Target, a four-helix bundle protein: MPAVRSYRDLKVWQHAMDLTVVVYELTRSFPRDEQYGLTSQVRRSVVSVAANIAEGYGRSTKPAYLNFLRIAQGSLKETETHLILASRLSNCDEAVVTELLSQTDERGRMLRGLIVSLEAHTSH

Starting design, an 87-residue minibinder: SDDDESDEDKKKRRKRREKVKKKIKKELEAEIVEQGKGMSEDEIKEKFKELDEMLNAVLEYFAENPDDDAFYDHLEDLVFAIPFLLQ

Backbone model:
Amino acid sequence: MPAVRSYRDLKVWQHAMDLTVVVYELTRSFPRDEQYGLTSQVRRSVVSVAANIAEGYGRSTKPAYLNFLRIAQGSLKETETHLILASRLSNCDEAVVTELLSQTDERGRMLRGLIVSLEAHTSH
Amino acid sequence: SDDDESDEDKKKRRKRREKVKKKIKKELEAEIVEQGKGMSEDEIKEKFKELDEMLNAVLEYFAENPDDDAFYDHLEDLVFAIPFLLQ
Repeated sequence: MPAVRSYRDLKVWQHAMDLTVVVYELTRSFPRDEQYGLTSQVRRSVVSVAANIAEGYGRSTKPAYLNFLRIAQGSLKETETHLILASRLSNCDEAVVTELLSQTDERGRMLRGLIVSLEAHTSH
Repeated sequence: SDDDESDEDKKKRRKRREKVKKKIKKELEAEIVEQGKGMSEDEIKEKFKELDEMLNAVLEYFAENPDDDAFYDHLEDLVFAIPFLLQ
């Protein structure tokens, strides 16, 4: 029998969850005056990555899946932007952010690859 | 980027990934047949063609990315795309 499949079995979702944990750990060290600023904003954007992957998978149609994957891609780019800003404001170690951005680049390529593969066939 | 990867290394990576693609293609074709019971032979052939286009697009998208694990993880996620392909 084929295994029951869930969005939790998607590698792209699992990687988004891992990234979210790392971002939460990193932002614990941000200055307290960022509590409702950059800390809040980057946590919201990174949570949205995995959430939108799961939402798209749950919609059961290809156009809906693609739409939510594209939203997840946007949320990932927001997260990258916030992390770059955090580094430029000296809220975190530049070396740590550089390593994290390497991971977000990898996750972004994986997510974009899935979008590209779904777009590659045109169906009516 | 300007990684120090030689043209020979890129060729070996492409060849390695083509092997994995062919293996995964067979698995995904079997999945299409299983989930697509009731489709005509012509419909199945069309879905195989669409699958091949998806796999080639992934191969090209990752062509300059030396991270094999990202490529392999993406191929694994394609199993979950089969129901959407059959719609």

In the starting model, the binder's second and third helices lay across the bundle. Helix 2 followed the target helix from R109 to H121. Helix 3 ran past target L10, K11, V12 and H15 toward a patch around target Y57, K62 and Y65. Below, residues belong to the binder unless marked as the target's. All structures and binding effects were computed and would need experiments to confirm them.

Each design was built on the incumbent, the best sequence so far, and compared with it.

## Design 1

The F62N+D77W variant was predicted to bind less strongly than the starting design. D77 had packed against target L10 and K11 and hydrogen-bonded to the backbone of target K11 and V12. Tryptophan cannot accept bonds from backbone NH groups as a carboxylate does, which may explain the loss, but the variant could not be placed reliably and F62N may have contributed.

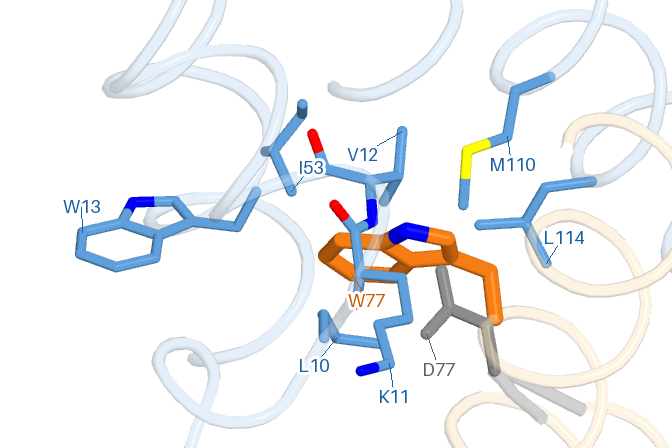
D77W laid onto the earlier pose near target L10, K11 and V12, with the old side chain gray, the new one orange and target residues blue. The close-ups each come from a single predicted structure, whose polar contacts are dashed; the text follows the consensus of the predictions, so the two can differ.

## Design 2

With D73E+D77I in the binder, predicted affinity fell. D73 had hydrogen-bonded to target H15, and glutamate lengthened that side chain, while isoleucine removed the carboxylate at 77. No dependable model emerged to show which mattered more.

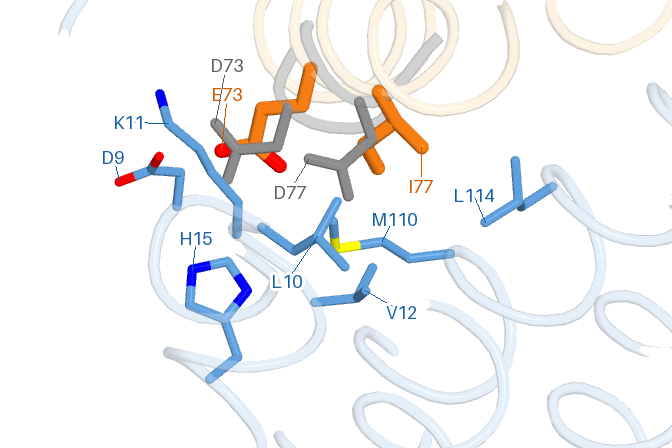
D77I and D73E beside target K11, V12 and H15.

## Design 3

Y61D+D77Y rendered the binder less potent in the calculations. Y61, on helix 2, had rested against target R109, R112 and G113. Losing its broad ring, or exchanging the compact D77 for a bulky aromatic, could have been responsible, although the new geometry was uncertain.

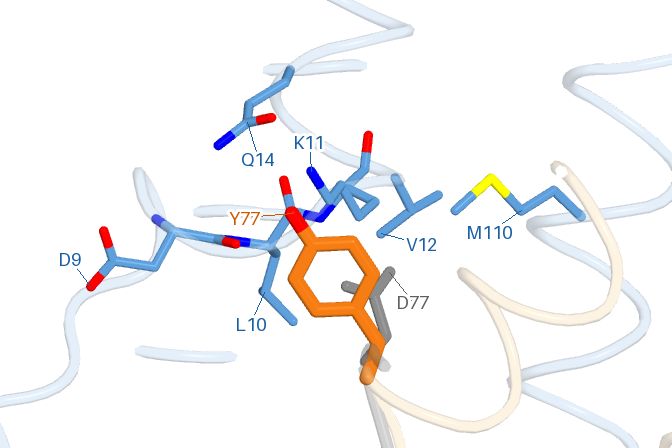
D77Y laid onto the earlier pose near target L10, K11 and V12.

## Design 4

The N65V+D77L variant was expected to bind less strongly than the incumbent. The loop residue N65 had only grazed target R109, so suspicion fell on leucine, which resembles aspartate in shape but lacks its hydrogen-bond acceptors. The complex was too uncertain to confirm this.

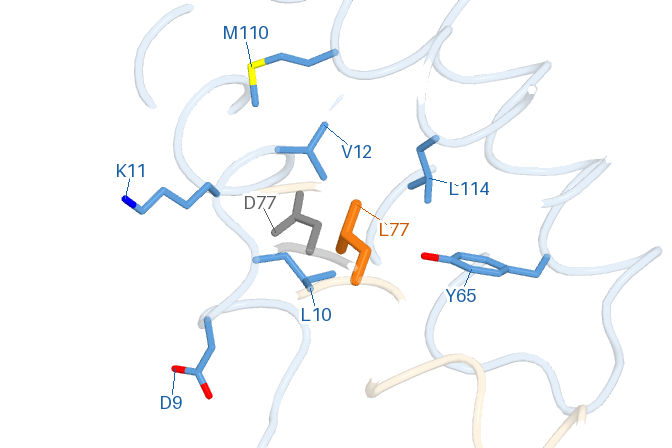
D77L beside target L10, K11 and V12.

## Design 5

When E50D+E76D was introduced, computed affinity held, and the starting design remained the incumbent. Both mutations shortened an acid. D50 still leaned on target H121, while D76 lost the salt bridge to target K11, suggesting that this ion pair had been worth little.

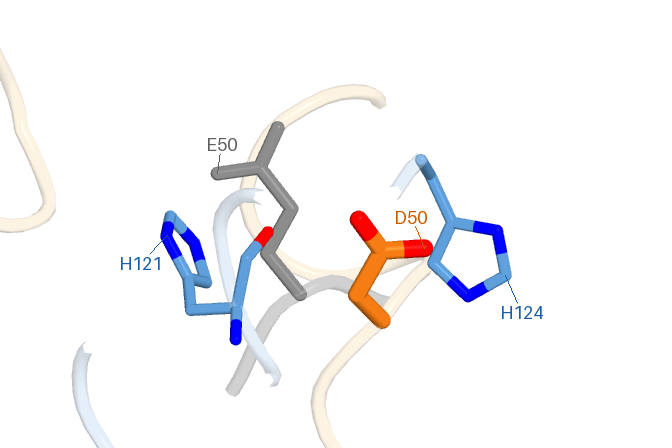
E50D near target H121 and H124.

## Design 6

V58A+V79Q made the binder far more potent in the predictions, and the variant became the incumbent. Position 58 skimmed target S117 before and after, and Q79 made no lasting target contact. Elsewhere, L78 came to rest on target S117. A smaller residue at 58 may have let the helices settle closer, but the contacts did not explain so large a gain, and neither mutation was tested alone.

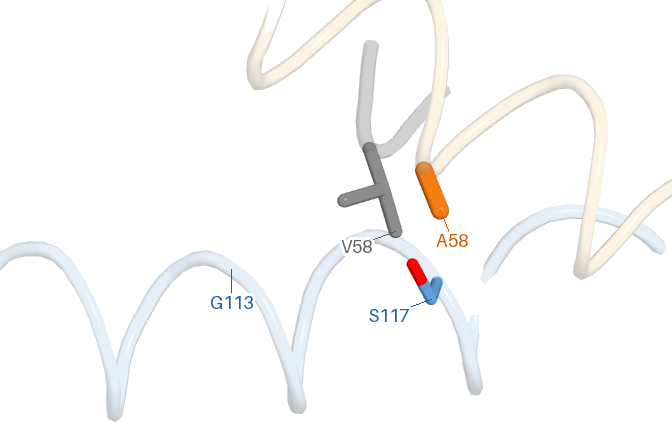
V58A opposite target G113 and S117.

## Design 7

The Q35M+D77P variant was predicted to bind far less strongly than the new incumbent, and had no trustworthy pose. Q35, on helix 1, had not engaged the target. Proline was the likelier cause, since it removed the D77 carboxylate and tends to disrupt helices.

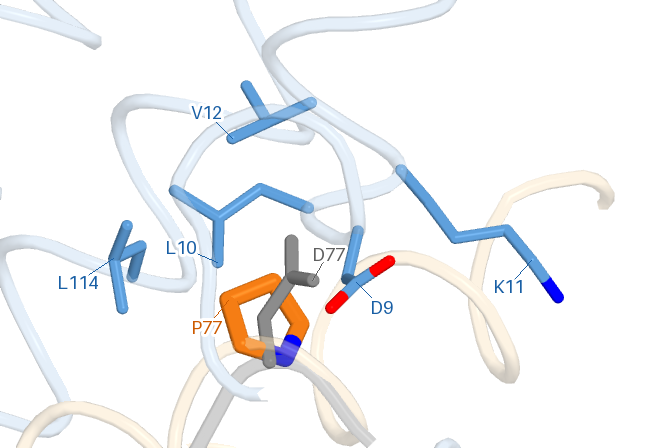
D77P beside target L10, K11 and V12.

## Design 8

With M54L+D73W, modelled affinity fell steeply. L54 packed against target S117, L118 and H121, where methionine had made only glancing contact with that helix. Tryptophan at 73 kept the contact with target K11 and added target H15 and M110, while F62 lost its contact with target M110. The indole may have crowded this area, but the contacts gave no clear explanation.

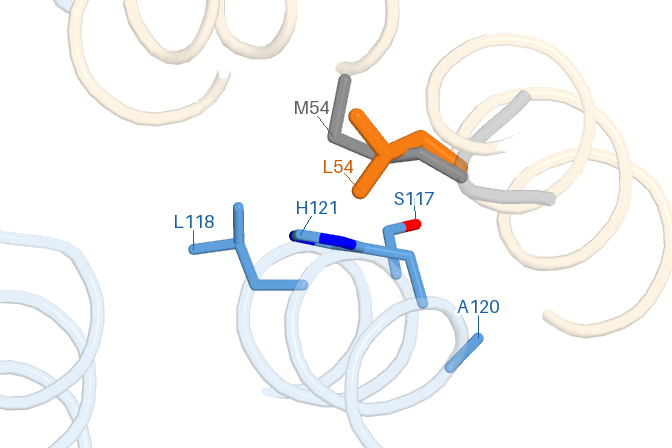
M54L near target S117, L118 and H121.

## Design 9

D77E+A81I+F84A left predicted potency about unchanged and was not retained. E77 preserved the backbone hydrogen bonds to target K11 and V12. Removing the F84 ring gave up packing on target Y57, T61, K62 and Y65, whereas I81 reached target L10, Y65, L114 and L118. The new hydrophobic contact plausibly offset the lost one.

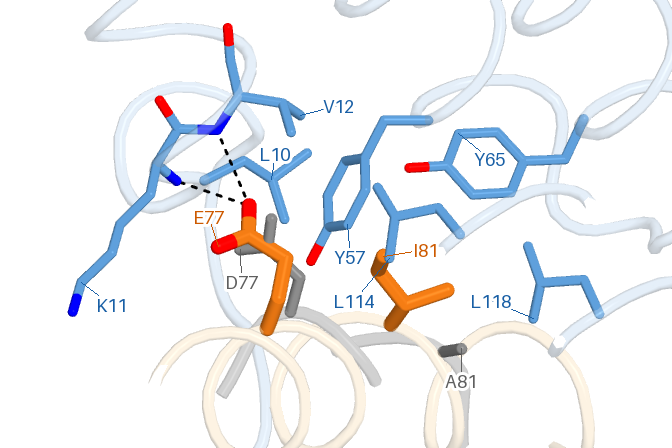
D77E and A81I among target L10, K11, Y65, L114 and L118.

## Design 10

The E50R+D77T variant was computed to bind far less strongly than the incumbent. E50 had formed a salt bridge with target K62, which arginine would be expected to repel, and threonine is a short, neutral substitute for D77. Without a reliable pose, both explanations remained tentative.

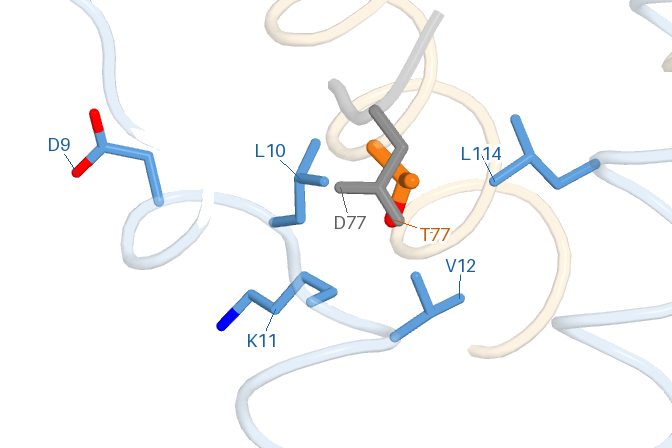
D77T beside target L10, K11 and V12.

## Design 11

When Q35A+M54V+E76Q went into the binder, predicted affinity rose, and all three mutations were carried forward. E76 had only brushed target K11, but Q76 packed against it and hydrogen-bonded to the backbone of target D9. An amide can donate a hydrogen bond and brings no negative charge near that aspartate, which may have helped. V54 also met target H121, while A35 stayed off the interface, so the credit could not be assigned.

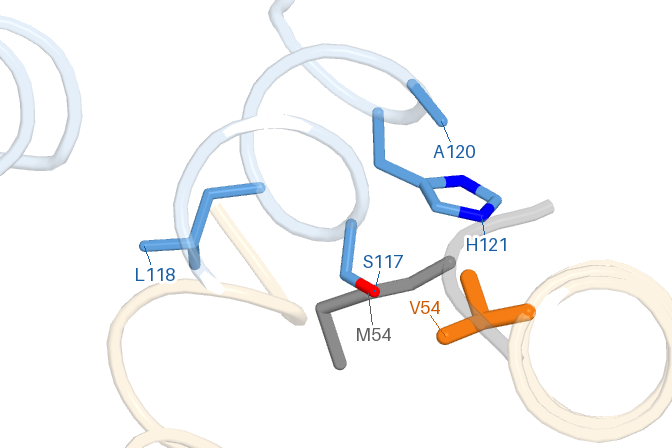
M54V near target S117, L118 and H121.

## Design 12

A70N+D77E rendered the binder far less potent in the calculations. N70 still touched target M110 and E77 kept its backbone bonds, but the hydrogen bonds from D73 to target H15 and from Q76 to target D9 disappeared. Since glutamate had been tolerated in design 9, the cost may have come from its different surroundings here, or from setting polar asparagine against methionine.

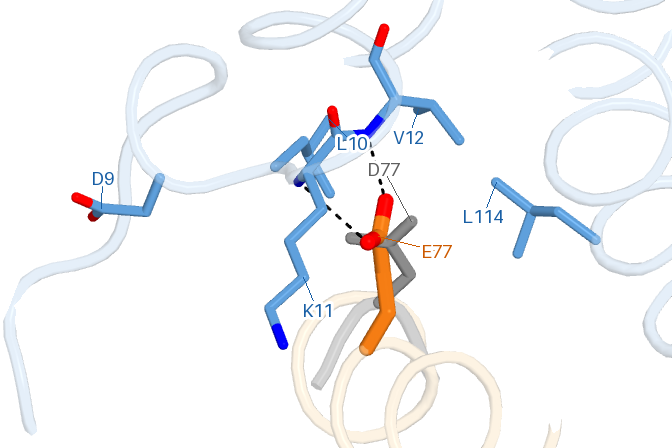
D77E beside target L10, K11 and V12.

## Design 13

The A35N+Q76E variant was expected to bind far less strongly than the incumbent. Position 35 remained away from the target, while E76 lost the bond to target D9 and most of its contact with target K11. This supported a preference for glutamine at 76, although asparagine, a poor helix former, may also have unsettled helix 1.

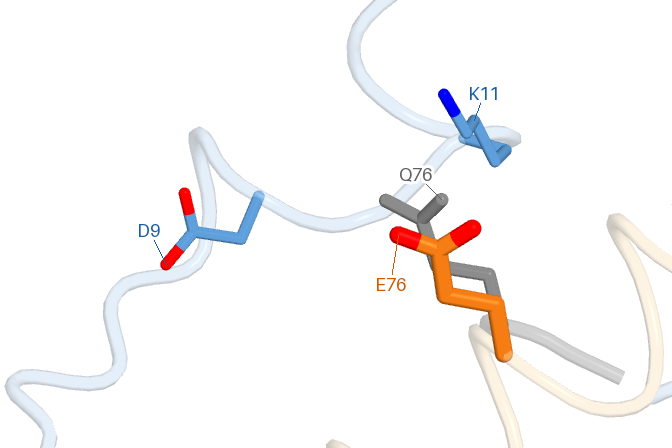
Q76E near target D9 and K11.

## Design 14

With E50T+P83E, computed affinity dropped sharply. T50 lost the hold that glutamate had on target H121. E83 formed a salt bridge with target R5, but E31 lost its own bridge to that arginine, so the added charge apparently just exchanged one partner for another.

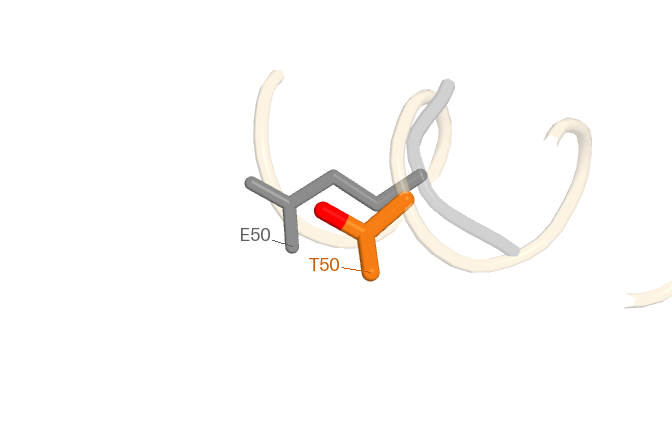
E50T, with the old binder laid onto the new pose and no target residue near enough to draw.

## Design 15

E53S+D77H+Q87S made the binder far less potent in the predictions, with no credible placement on the target. Histidine removed the carboxylate at 77, and serine shortened Q87, which had hydrogen-bonded to the backbone of target S60 and K62. Either seemed likelier to matter than the change to E53, which had scarcely reached target H121.

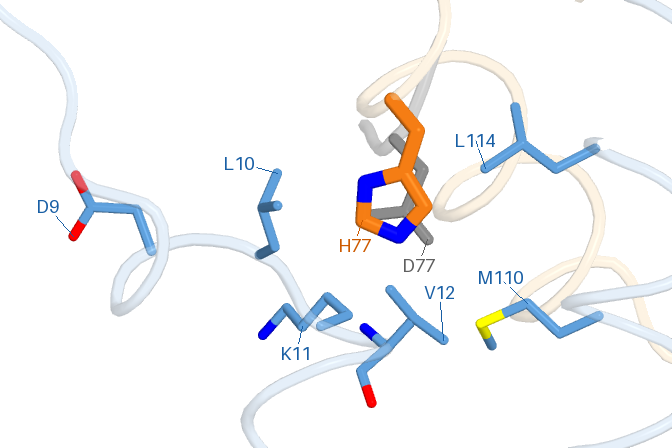
D77H beside target L10, K11 and V12.

## Design 16

The D73E+D77I variant, this time built on the improved incumbent, was predicted to bind far less strongly. As in design 2, no pose could be trusted. The intervening gains apparently could not compensate for altering the aspartates that bonded to target H15, K11 and V12.

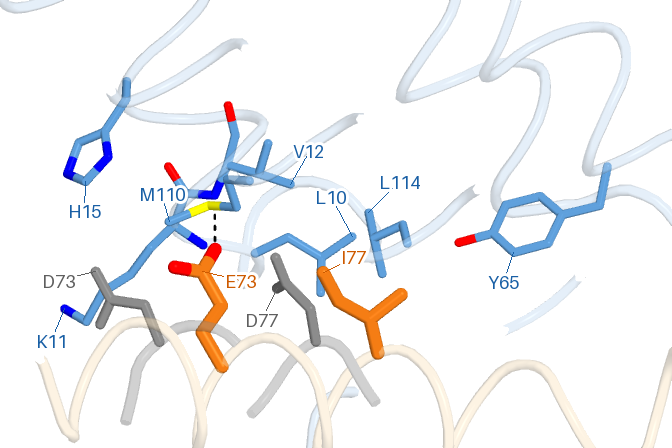
D77I and D73E near target K11, V12, H15 and M110.

## Design 17

When V54M+H74V was introduced, modelled affinity rose, giving a new incumbent. The restored M54 lay against target S117 and L118. V74 gave up histidine's hydrogen bond to target S117 but packed against target M110 as well as G113, and a compact nonpolar group may suit the shallow surface at a glycine. E50 regained its salt bridge to target K62, while Q76 lost its bond to target D9, which was evidently dispensable. The two mutations' shares could not be separated.

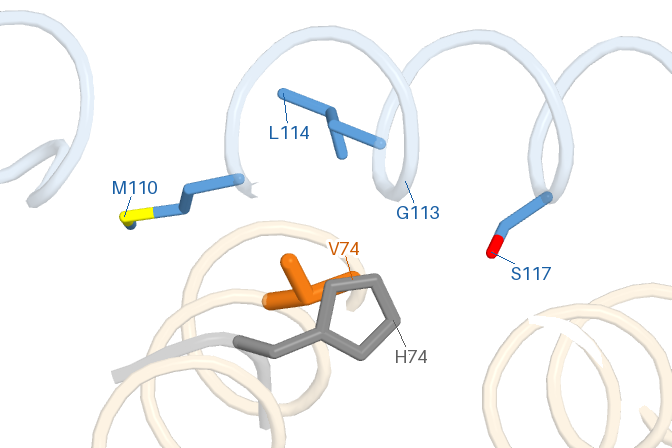
H74V opposite target M110, G113, L114 and S117.

## Design 18

D67R+V74L+D77L rendered the binder far less potent in the calculations, and its pose shifted. R67 relieved the like-charge pairing with target E106 and bridged to target E99, but approached target R107. L74 moved onto target L114, and L77 made hydrophobic contacts while forfeiting the backbone bonds to target K11 and V12. The new packing seemed a poor replacement for those directional bonds.

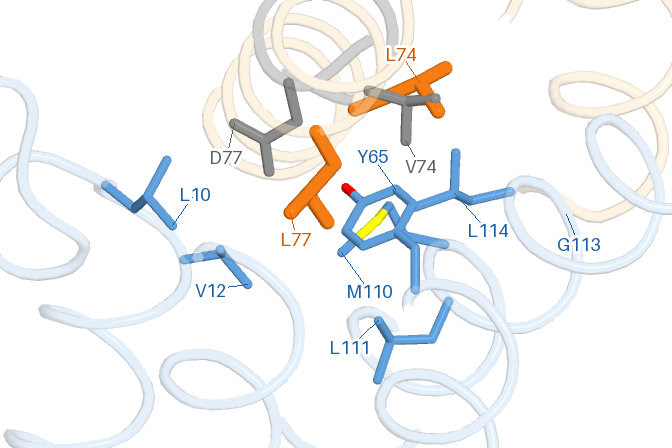
D77L and V74L among target V12, Y65, M110 and L114.

## Design 19

The Q76W+F84K variant was predicted to bind far less strongly than the incumbent. The binder shifted, with W76 lying on target Y57 and no longer on target K11. F84 had covered target Y57, S60, T61, K62 and Y65, but K84 found no stable partner. A positive charge probably suited that aromatic, lysine-bearing patch poorly, although W76 may have shared the blame.

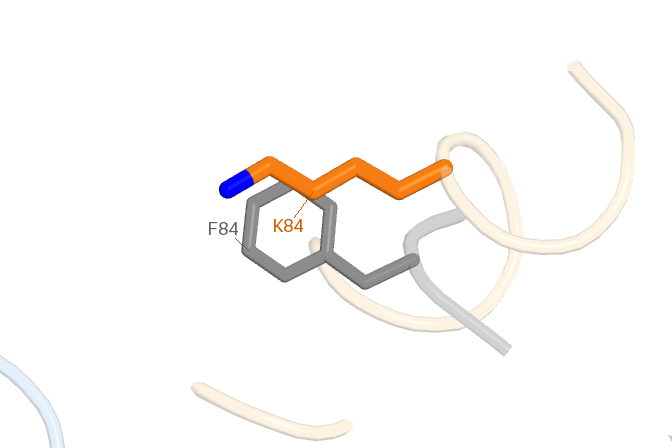
F84K, with the old binder laid onto the new pose and no target residue within drawing range.

## The resulting interface

Design 17 was the best overall, with a confidently modelled interface and predicted binding far stronger than at the start. It differed from the starting design by Q35A+V58A+H74V+E76Q+V79Q.

Final sequence: SDDDESDEDKKKRRKRREKVKKKIKKELEAEIVEAGKGMSEDEIKEKFKELDEMLNAALEYFAENPDDDAFYDVLQDLQFAIPFLLQ

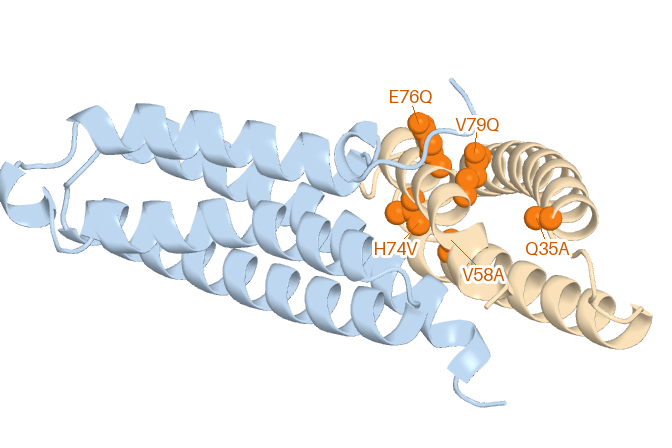
The final complex, with the target pale blue, the binder pale orange and side chains that differ from the start as orange spheres.

The predictions most consistently favored a carboxylate at binder position 77, with aspartate the safest choice, hydrogen-bonded to the backbone of target K11 and V12. Beside it they favored D73 at target H15 and neutral Q76 against target K11. Nonpolar packing surrounded this polar center, with V74 and L78 along the target helix from M110 to L118, and the rings of F80 and F84 around target Y57. On helix 2, the preferred arrangement had small A58 facing target S117, M54 and Y61 packing on either side, and an acid at 50 near target K62 and H121.

The predictions disfavored designs with a non-acidic residue at 77, tryptophan at 73 or 76, arginine or threonine at 50, or lysine at 84, even when new contacts appeared. Because every design combined mutations, these preferences remained inferences from the series as a whole.